Designing a minibinder for ribosomal protein uL29

A phenylalanine projecting from a helix lay at the heart of this binding site, flanked by a second phenylalanine and an arginine. The target was large ribosomal subunit protein uL29 from the Terrabacteria group, and the binder was a helical protein of 89 residues. All structures and outcomes here were computed, so experiments might tell a different story.

Target sequence: MAKNKKEKEIKKVVRESETDKIRKMDESMILKQIKELKQELFNLRFQAAVGKLENTASISKTKKQIARMKTVLTERANADKIGGNYGAQ

Starting binder: SSPPVDALVDKAAPVAKAIVKEAMKEIAEAGKSPDGPEEKQKIAVQNQFQKMMKKIKAMVEAFAGGKLSEDELDDLLSEVLSRVFDKLQ

The two are predicted to dock like this:
Amino acid sequence: MAKNKKEKEIKKVVRESETDKIRKMDESMILKQIKELKQELFNLRFQAAVGKLENTASISKTKKQIARMKTVLTERANADKIGGNYGAQ
Amino acid sequence: SSPPVDALVDKAAPVAKAIVKEAMKEIAEAGKSPDGPEEKQKIAVQNQFQKMMKKIKAMVEAFAGGKLSEDELDDLLSEVLSRVFDKLQ
């Protein structure tokens, strides 16, 4: 059955990384998203602790997204500090 | 100068753990309902999460003694919750 492989190939071809999507967001939106994701993370962890979380992978996905957003903020802070003038465009 | 965040987390985490365990107990009691226990637990999870977060935030603010900004309080709260949930399997 080639159907599942074709969908995976399409997803791979369009694979701008999650981090690349975040790089298109402005800093205020990234900070807001981090705050929202942290609240959601604790909601998910609480649900897991009481045995009511159906999709346990959602905790890992949420943690990874927070980490990606923090990475983008660090990259931007470093670029601003250095002056970031790469060619006159 | 603000107190060290680690010292505040050390003092707050045991109290926060007790608050989380109380919320978990209330959810377990909702599951013992003779009428619609699954639905009552869903309602209890939502209500107890909100109640728990308010209590922990108020407790953290009290330990900080009113000397932290809202962003600093949010960071402290996140660190306390992380400590507590890391110890709850």
């Amino acid at each position: 059955m080639a159907k599942n492989k074709k969908e995976k190939e399409i997803k791979k071809v369009v694979r701008e990384s999650e981090t690349d999507k975040i790089r298109k967001m402005d800093e205020s939106m990234i900070l807001k998203q981090i705050k929202e994701l942290k609240q959601e993370l604790f909601n998910l962890r609480f649900q897991a602790a009481v045995g009511k979380l159906e999709n346990t992978a959602s905790i890992s996905k949420t943690k990874k997204q927070i980490a990606r957003m923090k990475t983008v903020l660090t990259e931007r802070a470093n670029a601003d500090k250095i002056g970031g003038n790469y060619g006159a465009q | 100068s603000s107190p060290p965040v680690d010292a505040l987390v050390d003092k707050a985490a045991p109290v926060a753990k007790a608050i989380v365990k109380e919320a978990m107990k209330e959810i377990a009691e909702a599951g013992k309902s003779p009428d619609g226990p699954e639905e009552k637990q869903k309602i209890a999870v939502q209500n107890q999460f909100q109640k728990m977060m308010k209590k922990i935030k108020a407790m953290v603010e009290a330990f900080a003694g009113g000397k932290l900004s809202e962003d600093e309080l949010d960071d402290l709260l996140s660190e306390v919750l992380s400590r507590v949930f890391d110890k709850l399997q």

The central residue was the target's Phe46, and its neighbours were Phe42 and Arg45. Each candidate carried swaps in the binder and was compared with the parent sequence, meaning the best design up to that point.

1. The first candidate changed alanine 18 to glutamate, alanine 62 to lysine and aspartate 74 to glutamate. Only Asp74 had engaged the target, through a salt bridge with Lys35. Predicted binding was essentially unchanged, and the parent stayed. None of the new residues held a contact, suggesting that this bridge was dispensable.

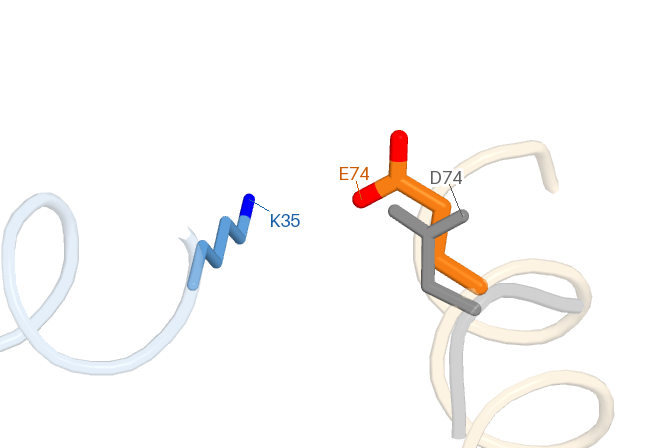
Aspartate 74 to glutamate beside target Lys35, with the old side chain gray, the new one orange and the target blue. The close-ups each come from a single predicted structure, whose polar contacts are dashed; the text counts only contacts that most of the models share.

2. Alanine 23 to glutamine came with phenylalanine 49 to tyrosine and phenylalanine 85 to tyrosine. All the old residues touched target Phe46; Phe49 also met the target's Phe42 and Asn43, and Phe85 its Phe42 and Arg45. By the model, this candidate was far less likely to bind, and it was dropped. It could not be placed reliably, perhaps because the added polar groups suited the greasy patch poorly.

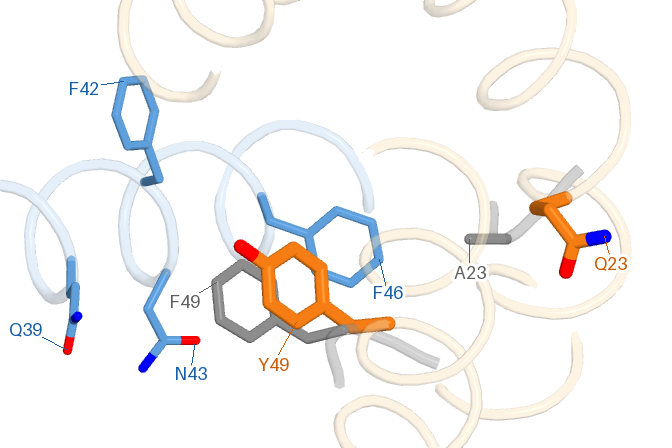
Phenylalanine 49 to tyrosine and alanine 23 to glutamine, overlaid on the earlier pose with target Gln39, Phe42, Asn43 and Phe46.

3. The same positions around target Phe46 took alanine 23 to tryptophan, phenylalanine 49 to leucine and phenylalanine 85 to tyrosine. The modelled interaction got weaker, so the parent remained. Its geometry was again uncertain. Tryptophan's bulk or tyrosine's hydroxyl may have interfered, but neither was tested alone.

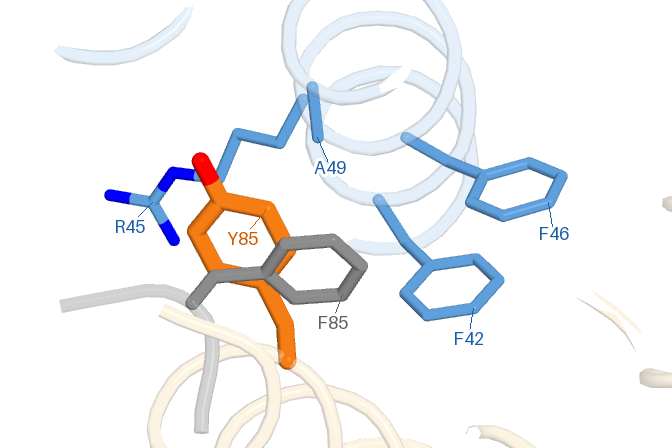
Phenylalanine 85 to tyrosine near target Phe42, Arg45, Phe46 and Ala49.

4. Glutamate 26 to glutamine removed a charge from a first-helix residue that had no lasting contact with the target. Predicted binding was reduced, and the swap was discarded. No dependable arrangement emerged, and the contacts offered no explanation.

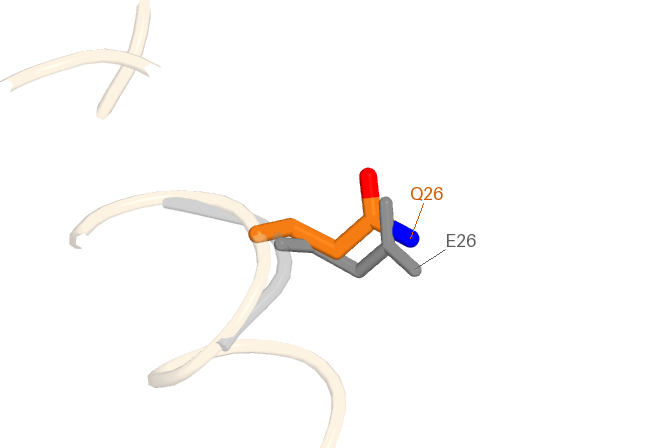
Glutamate 26 to glutamine, with no target residue near enough to draw.

5. This candidate combined phenylalanine 49 to leucine, leucine 81 to alanine and phenylalanine 85 to leucine. All the old side chains lay against target Phe42, and both rings also reached Phe46. The model judged it more likely to bind, and it became the parent sequence. The smaller residues kept their packing partners, although position 85 lost a backbone hydrogen bond with target Arg45. The binder's Gln48 now met target Phe46, while Ala23 and Ile27 left it. Trimming may have let the helices settle differently, but no single swap could be credited.

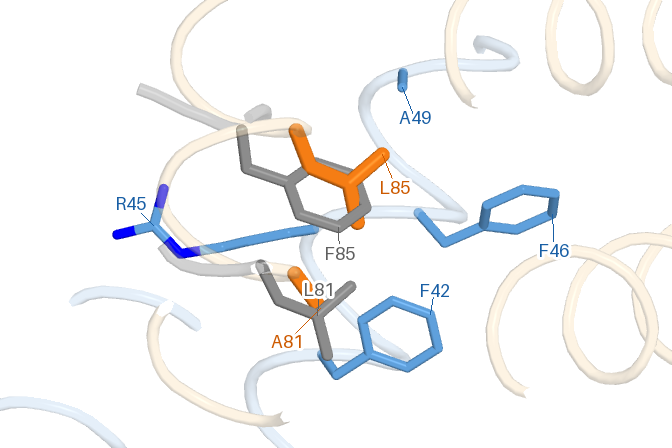
Phenylalanine 85 to leucine and leucine 81 to alanine with target Phe42, Arg45, Phe46 and Ala49.

6. Glutamine 48 to methionine replaced a polar side chain resting against target Phe46. Predicted binding fell sharply, and Gln48 was retained. The model found no convincing way to seat this candidate. Possibly the amide mattered at this spot, since a greasier neighbour for the ring was no substitute.

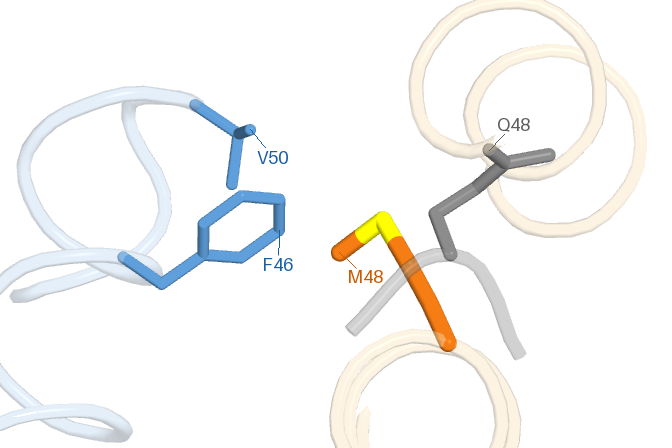
Glutamine 48 to methionine beside target Phe46 and Val50.

7. Leucine 49 to phenylalanine restored the original residue where leucine had touched target Phe42, Asn43 and Phe46. The modelled interaction got stronger, and the swap was carried forward. The ring kept those partners, while the binder's Ile19 reached target Phe46, and its Val20 and Val45 reached target Val50. A flat aromatic side chain probably fitted between the target's rings better than leucine did.

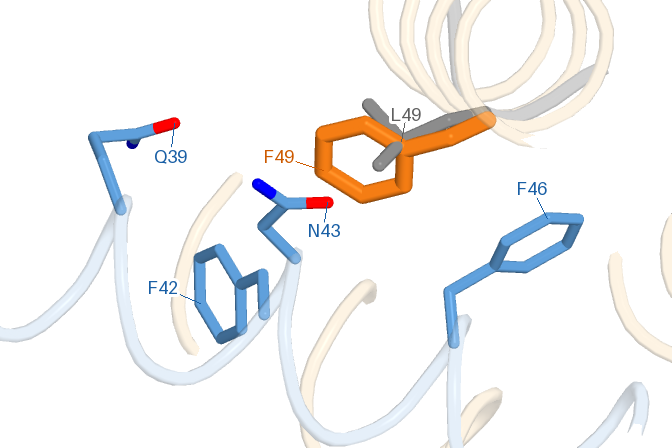
Leucine 49 to phenylalanine among target Gln39, Phe42, Asn43 and Phe46.

8. Next came methionine 52 to isoleucine, serine 82 to valine and leucine 88 to valine. Met52 had leaned on target Phe46, Ser82 had hydrogen-bonded with target Arg45, and Leu88 had grazed target Ala49. Predicted binding was greatly reduced, leaving the parent in place. Ile52 still met Phe46, but Val82 lay against Arg45 without hydrogen bonding, and Val88 made no contact. Losing serine's hydroxyl may have hurt, as may adding β-branched residues, which suit helices poorly.

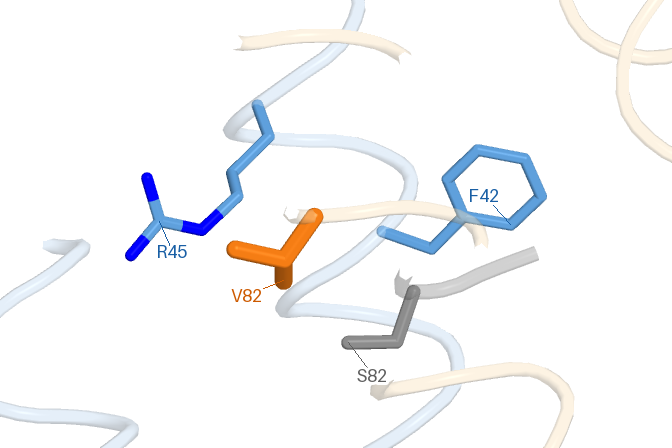
Serine 82 to valine near target Phe42 and Arg45.

9. Valine 20 to leucine accompanied leucine 85 to phenylalanine and glutamine 89 to arginine. Val20 had touched target Phe46 and Val50, Leu85 had touched target Phe42, Arg45 and Phe46, and Gln89 had been free. This candidate was less likely to bind, by the model, and was set aside. Leu20 traded Val50 for target Ala49, which Phe85 also reached, while Arg89 found no partner. Enlarging both hydrophobic residues together may have shifted the fit.

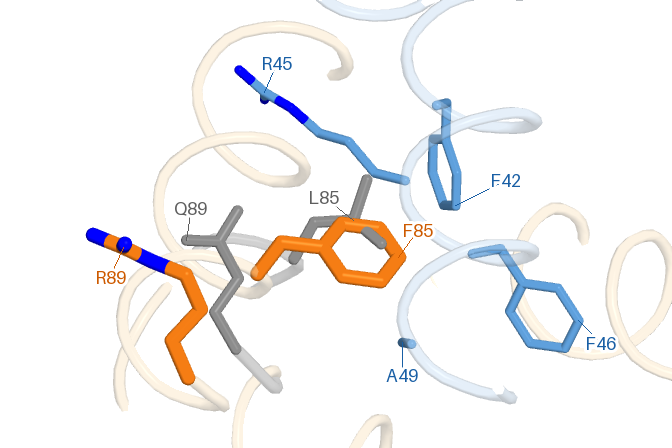
Leucine 85 to phenylalanine and glutamine 89 to arginine with target Phe42, Arg45, Phe46 and Ala49.

10. The swaps here were glutamine 41 to tryptophan, methionine 52 to phenylalanine and serine 82 to arginine. Gln41 and Ser82 had hydrogen-bonded with target Lys52 and Arg45 respectively, and Met52 had adjoined target Phe46. The modelled interaction became much weaker, and the parent stood. Each replacement touched the same partner, but the hydrogen bonds vanished. That loss, or repulsion between Arg82 and target Arg45, was a plausible cause.

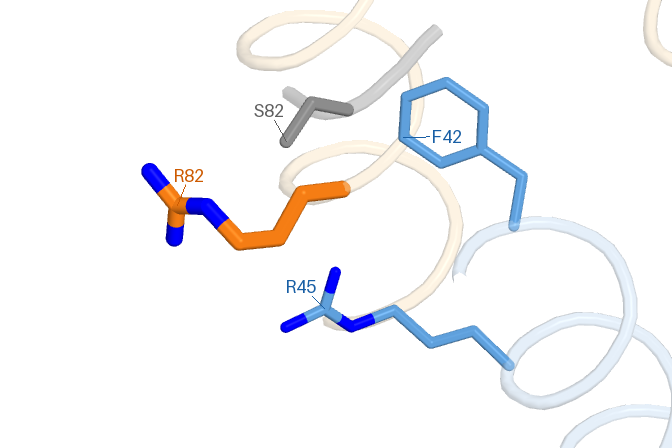
Serine 82 to arginine near target Phe42 and Arg45.

11. Phenylalanine 49 to tryptophan enlarged the ring that sat against target Phe42, Asn43 and Phe46. Predicted binding declined, so phenylalanine stayed. Tryptophan kept those neighbours, but the binder's Val45 lost target Val50 and its Met53 lost target Phe42. The larger ring probably nudged the second helix away.

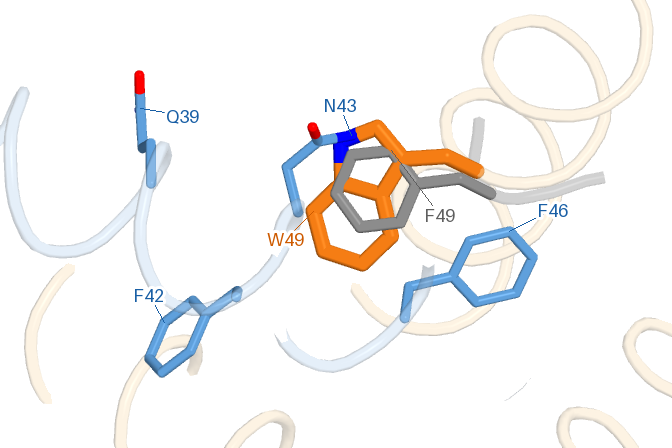
Phenylalanine 49 to tryptophan among target Gln39, Phe42, Asn43 and Phe46.

12. Glycine 36 to asparagine joined methionine 52 to phenylalanine and leucine 85 to phenylalanine. Gly36 lay in a loop clear of the target, Met52 touched target Phe46, and Leu85 spanned target Phe42, Arg45 and Phe46. Predicted binding was improved, making this the new parent sequence. Both rings kept their predecessors' partners, Asn36 made no contact, and the contacts gained in candidate 7 disappeared. Better aromatic packing may have compensated, though each phenylalanine swap had also appeared in a discarded combination.

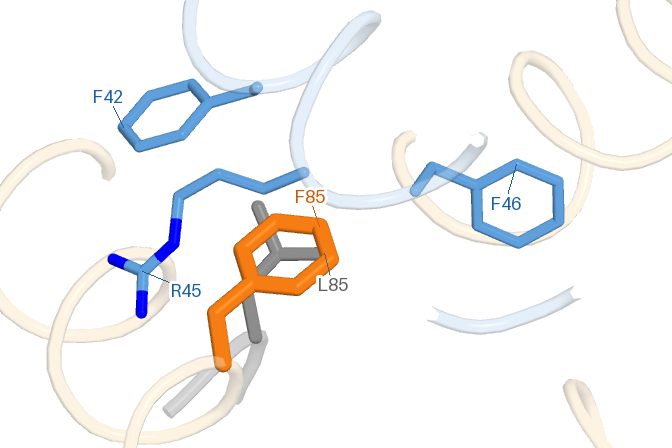
Leucine 85 to phenylalanine against target Phe42, Arg45 and Phe46.

13. Glutamine 48 to glutamate, phenylalanine 49 to tryptophan and phenylalanine 52 to tyrosine all altered residues bordering target Phe46. The model rated the candidate far less likely to bind, and it was not kept. The packing persisted and Tyr52 also reached target Phe42, but hydrogen bonds from the binder's Gln46 to target Asn43 and from Ser82 to target Arg45 were lost. Tryptophan had already been unfavourable alone, and a charge beside the target's ring may have added to the cost.

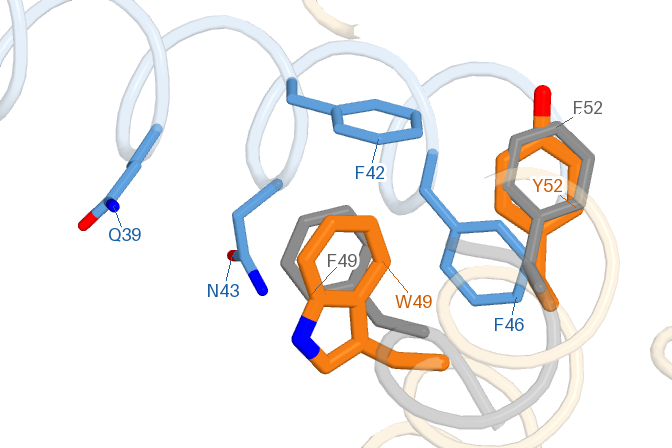
Phenylalanine 49 to tryptophan and phenylalanine 52 to tyrosine with target Gln39, Phe42, Asn43 and Phe46.

14. This candidate took isoleucine 27 to valine, phenylalanine 85 to arginine and aspartate 86 to glutamate. On the target, Ile27 had touched Val50 and Lys52, Phe85 had covered Phe42, Arg45 and Phe46, and Asp86 had formed a salt bridge with Arg45. The modelled interaction weakened greatly, and the parent was kept. No trustworthy placement was found. Arg85 was the likeliest cause, since it brought positive charge to a hydrophobic patch beside the target's own arginine.

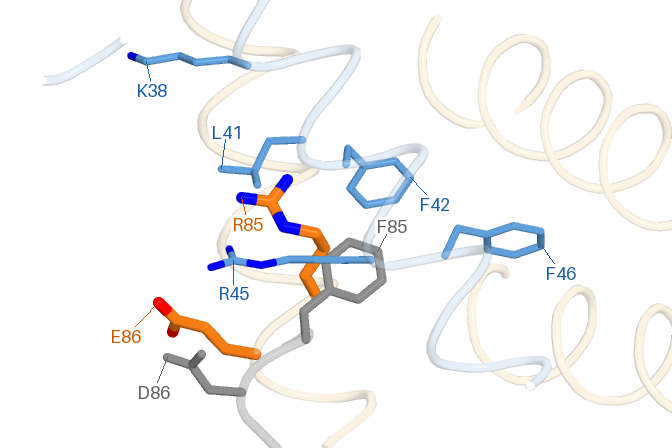
Phenylalanine 85 to arginine and aspartate 86 to glutamate near target Lys38, Leu41, Phe42, Arg45 and Phe46.

15. Glutamine 46 to glutamate was paired with serine 78 to aspartate and alanine 81 to leucine. Gln46 had hydrogen-bonded with target Asn43, while Ser78 and Ala81 had touched target Phe42. Predicted binding hardly moved, so the parent continued. Glu46 only brushed Asn43, Asp78 formed a salt bridge with target Lys38, and Leu81 still met Phe42. The new bridge may have offset the lost hydrogen bonds, which included Ser82's to target Arg45.

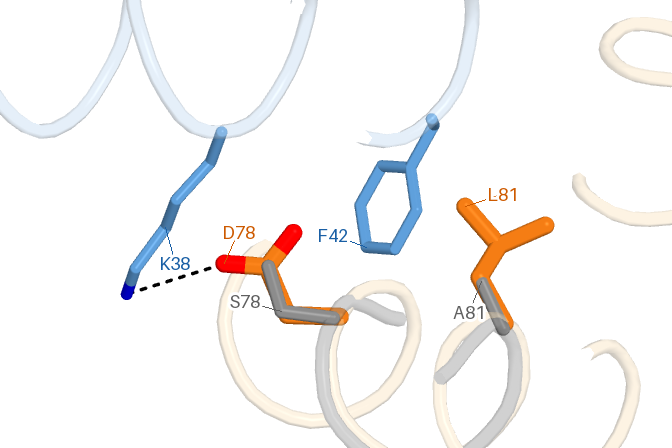
Serine 78 to aspartate and alanine 81 to leucine beside target Lys38 and Phe42.

16. Aspartate 75 to glutamate lengthened a side chain that had held no stable contact with the target. The candidate was about as likely to bind as its parent, by the model, and was not adopted. Glu75 only skimmed target Lys38, probably too loosely to matter.

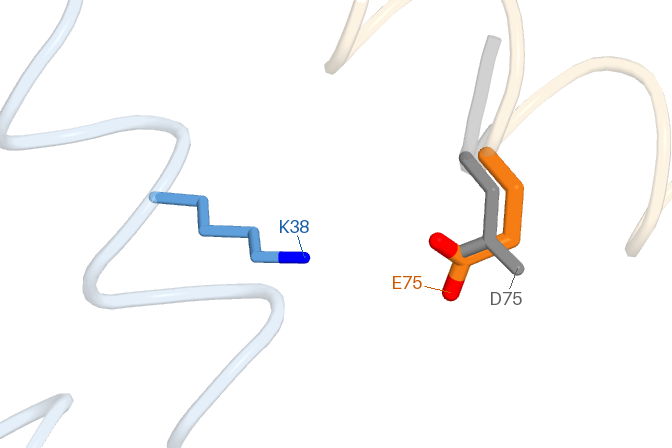
Aspartate 75 to glutamate near target Lys38.

The best design overall was candidate 12, with a confidently modelled interface and much better predicted binding than the start. Its net swaps were glycine 36 to asparagine, methionine 52 to phenylalanine and leucine 81 to alanine.

Final binder: SSPPVDALVDKAAPVAKAIVKEAMKEIAEAGKSPDNPEEKQKIAVQNQFQKFMKKIKAMVEAFAGGKLSEDELDDLLSEVASRVFDKLQ

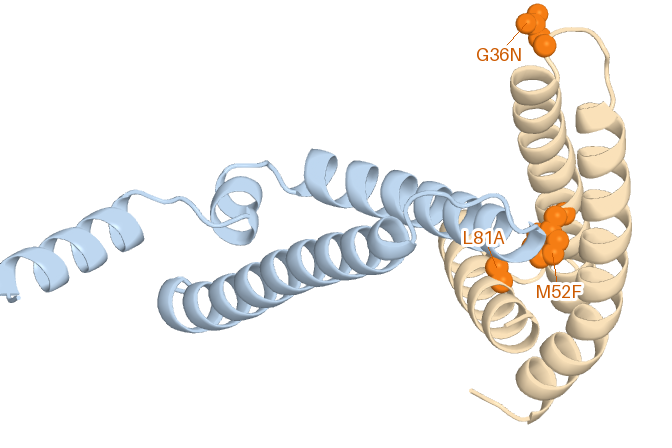
The final complex, with the target pale blue, the binder pale orange and the side chains that differ from the start as orange spheres.

The predictions favoured hydrophobic cover of measured size over the target's Phe42 and Phe46. The clearest preference was at binder position 49, where phenylalanine beat both leucine and tryptophan. Phenylalanines at 52 and 85 and alanine at 81 completed the best arrangement, though their merits were seen only in combinations. Single swaps also supported keeping the binder's Gln48 and Glu26.

Around that core, the best design kept polar partners for the target: Gln41 for Lys52, Gln46 for Asn43, and Ser82 and Asp86 for Arg45. Changing the outlying contacts with target Lys35 and Lys38 brought no predicted gain. The model disfavoured an oversized ring at 49, as well as combinations that put tyrosine or charge against the target's phenylalanines or arginine next to its Arg45.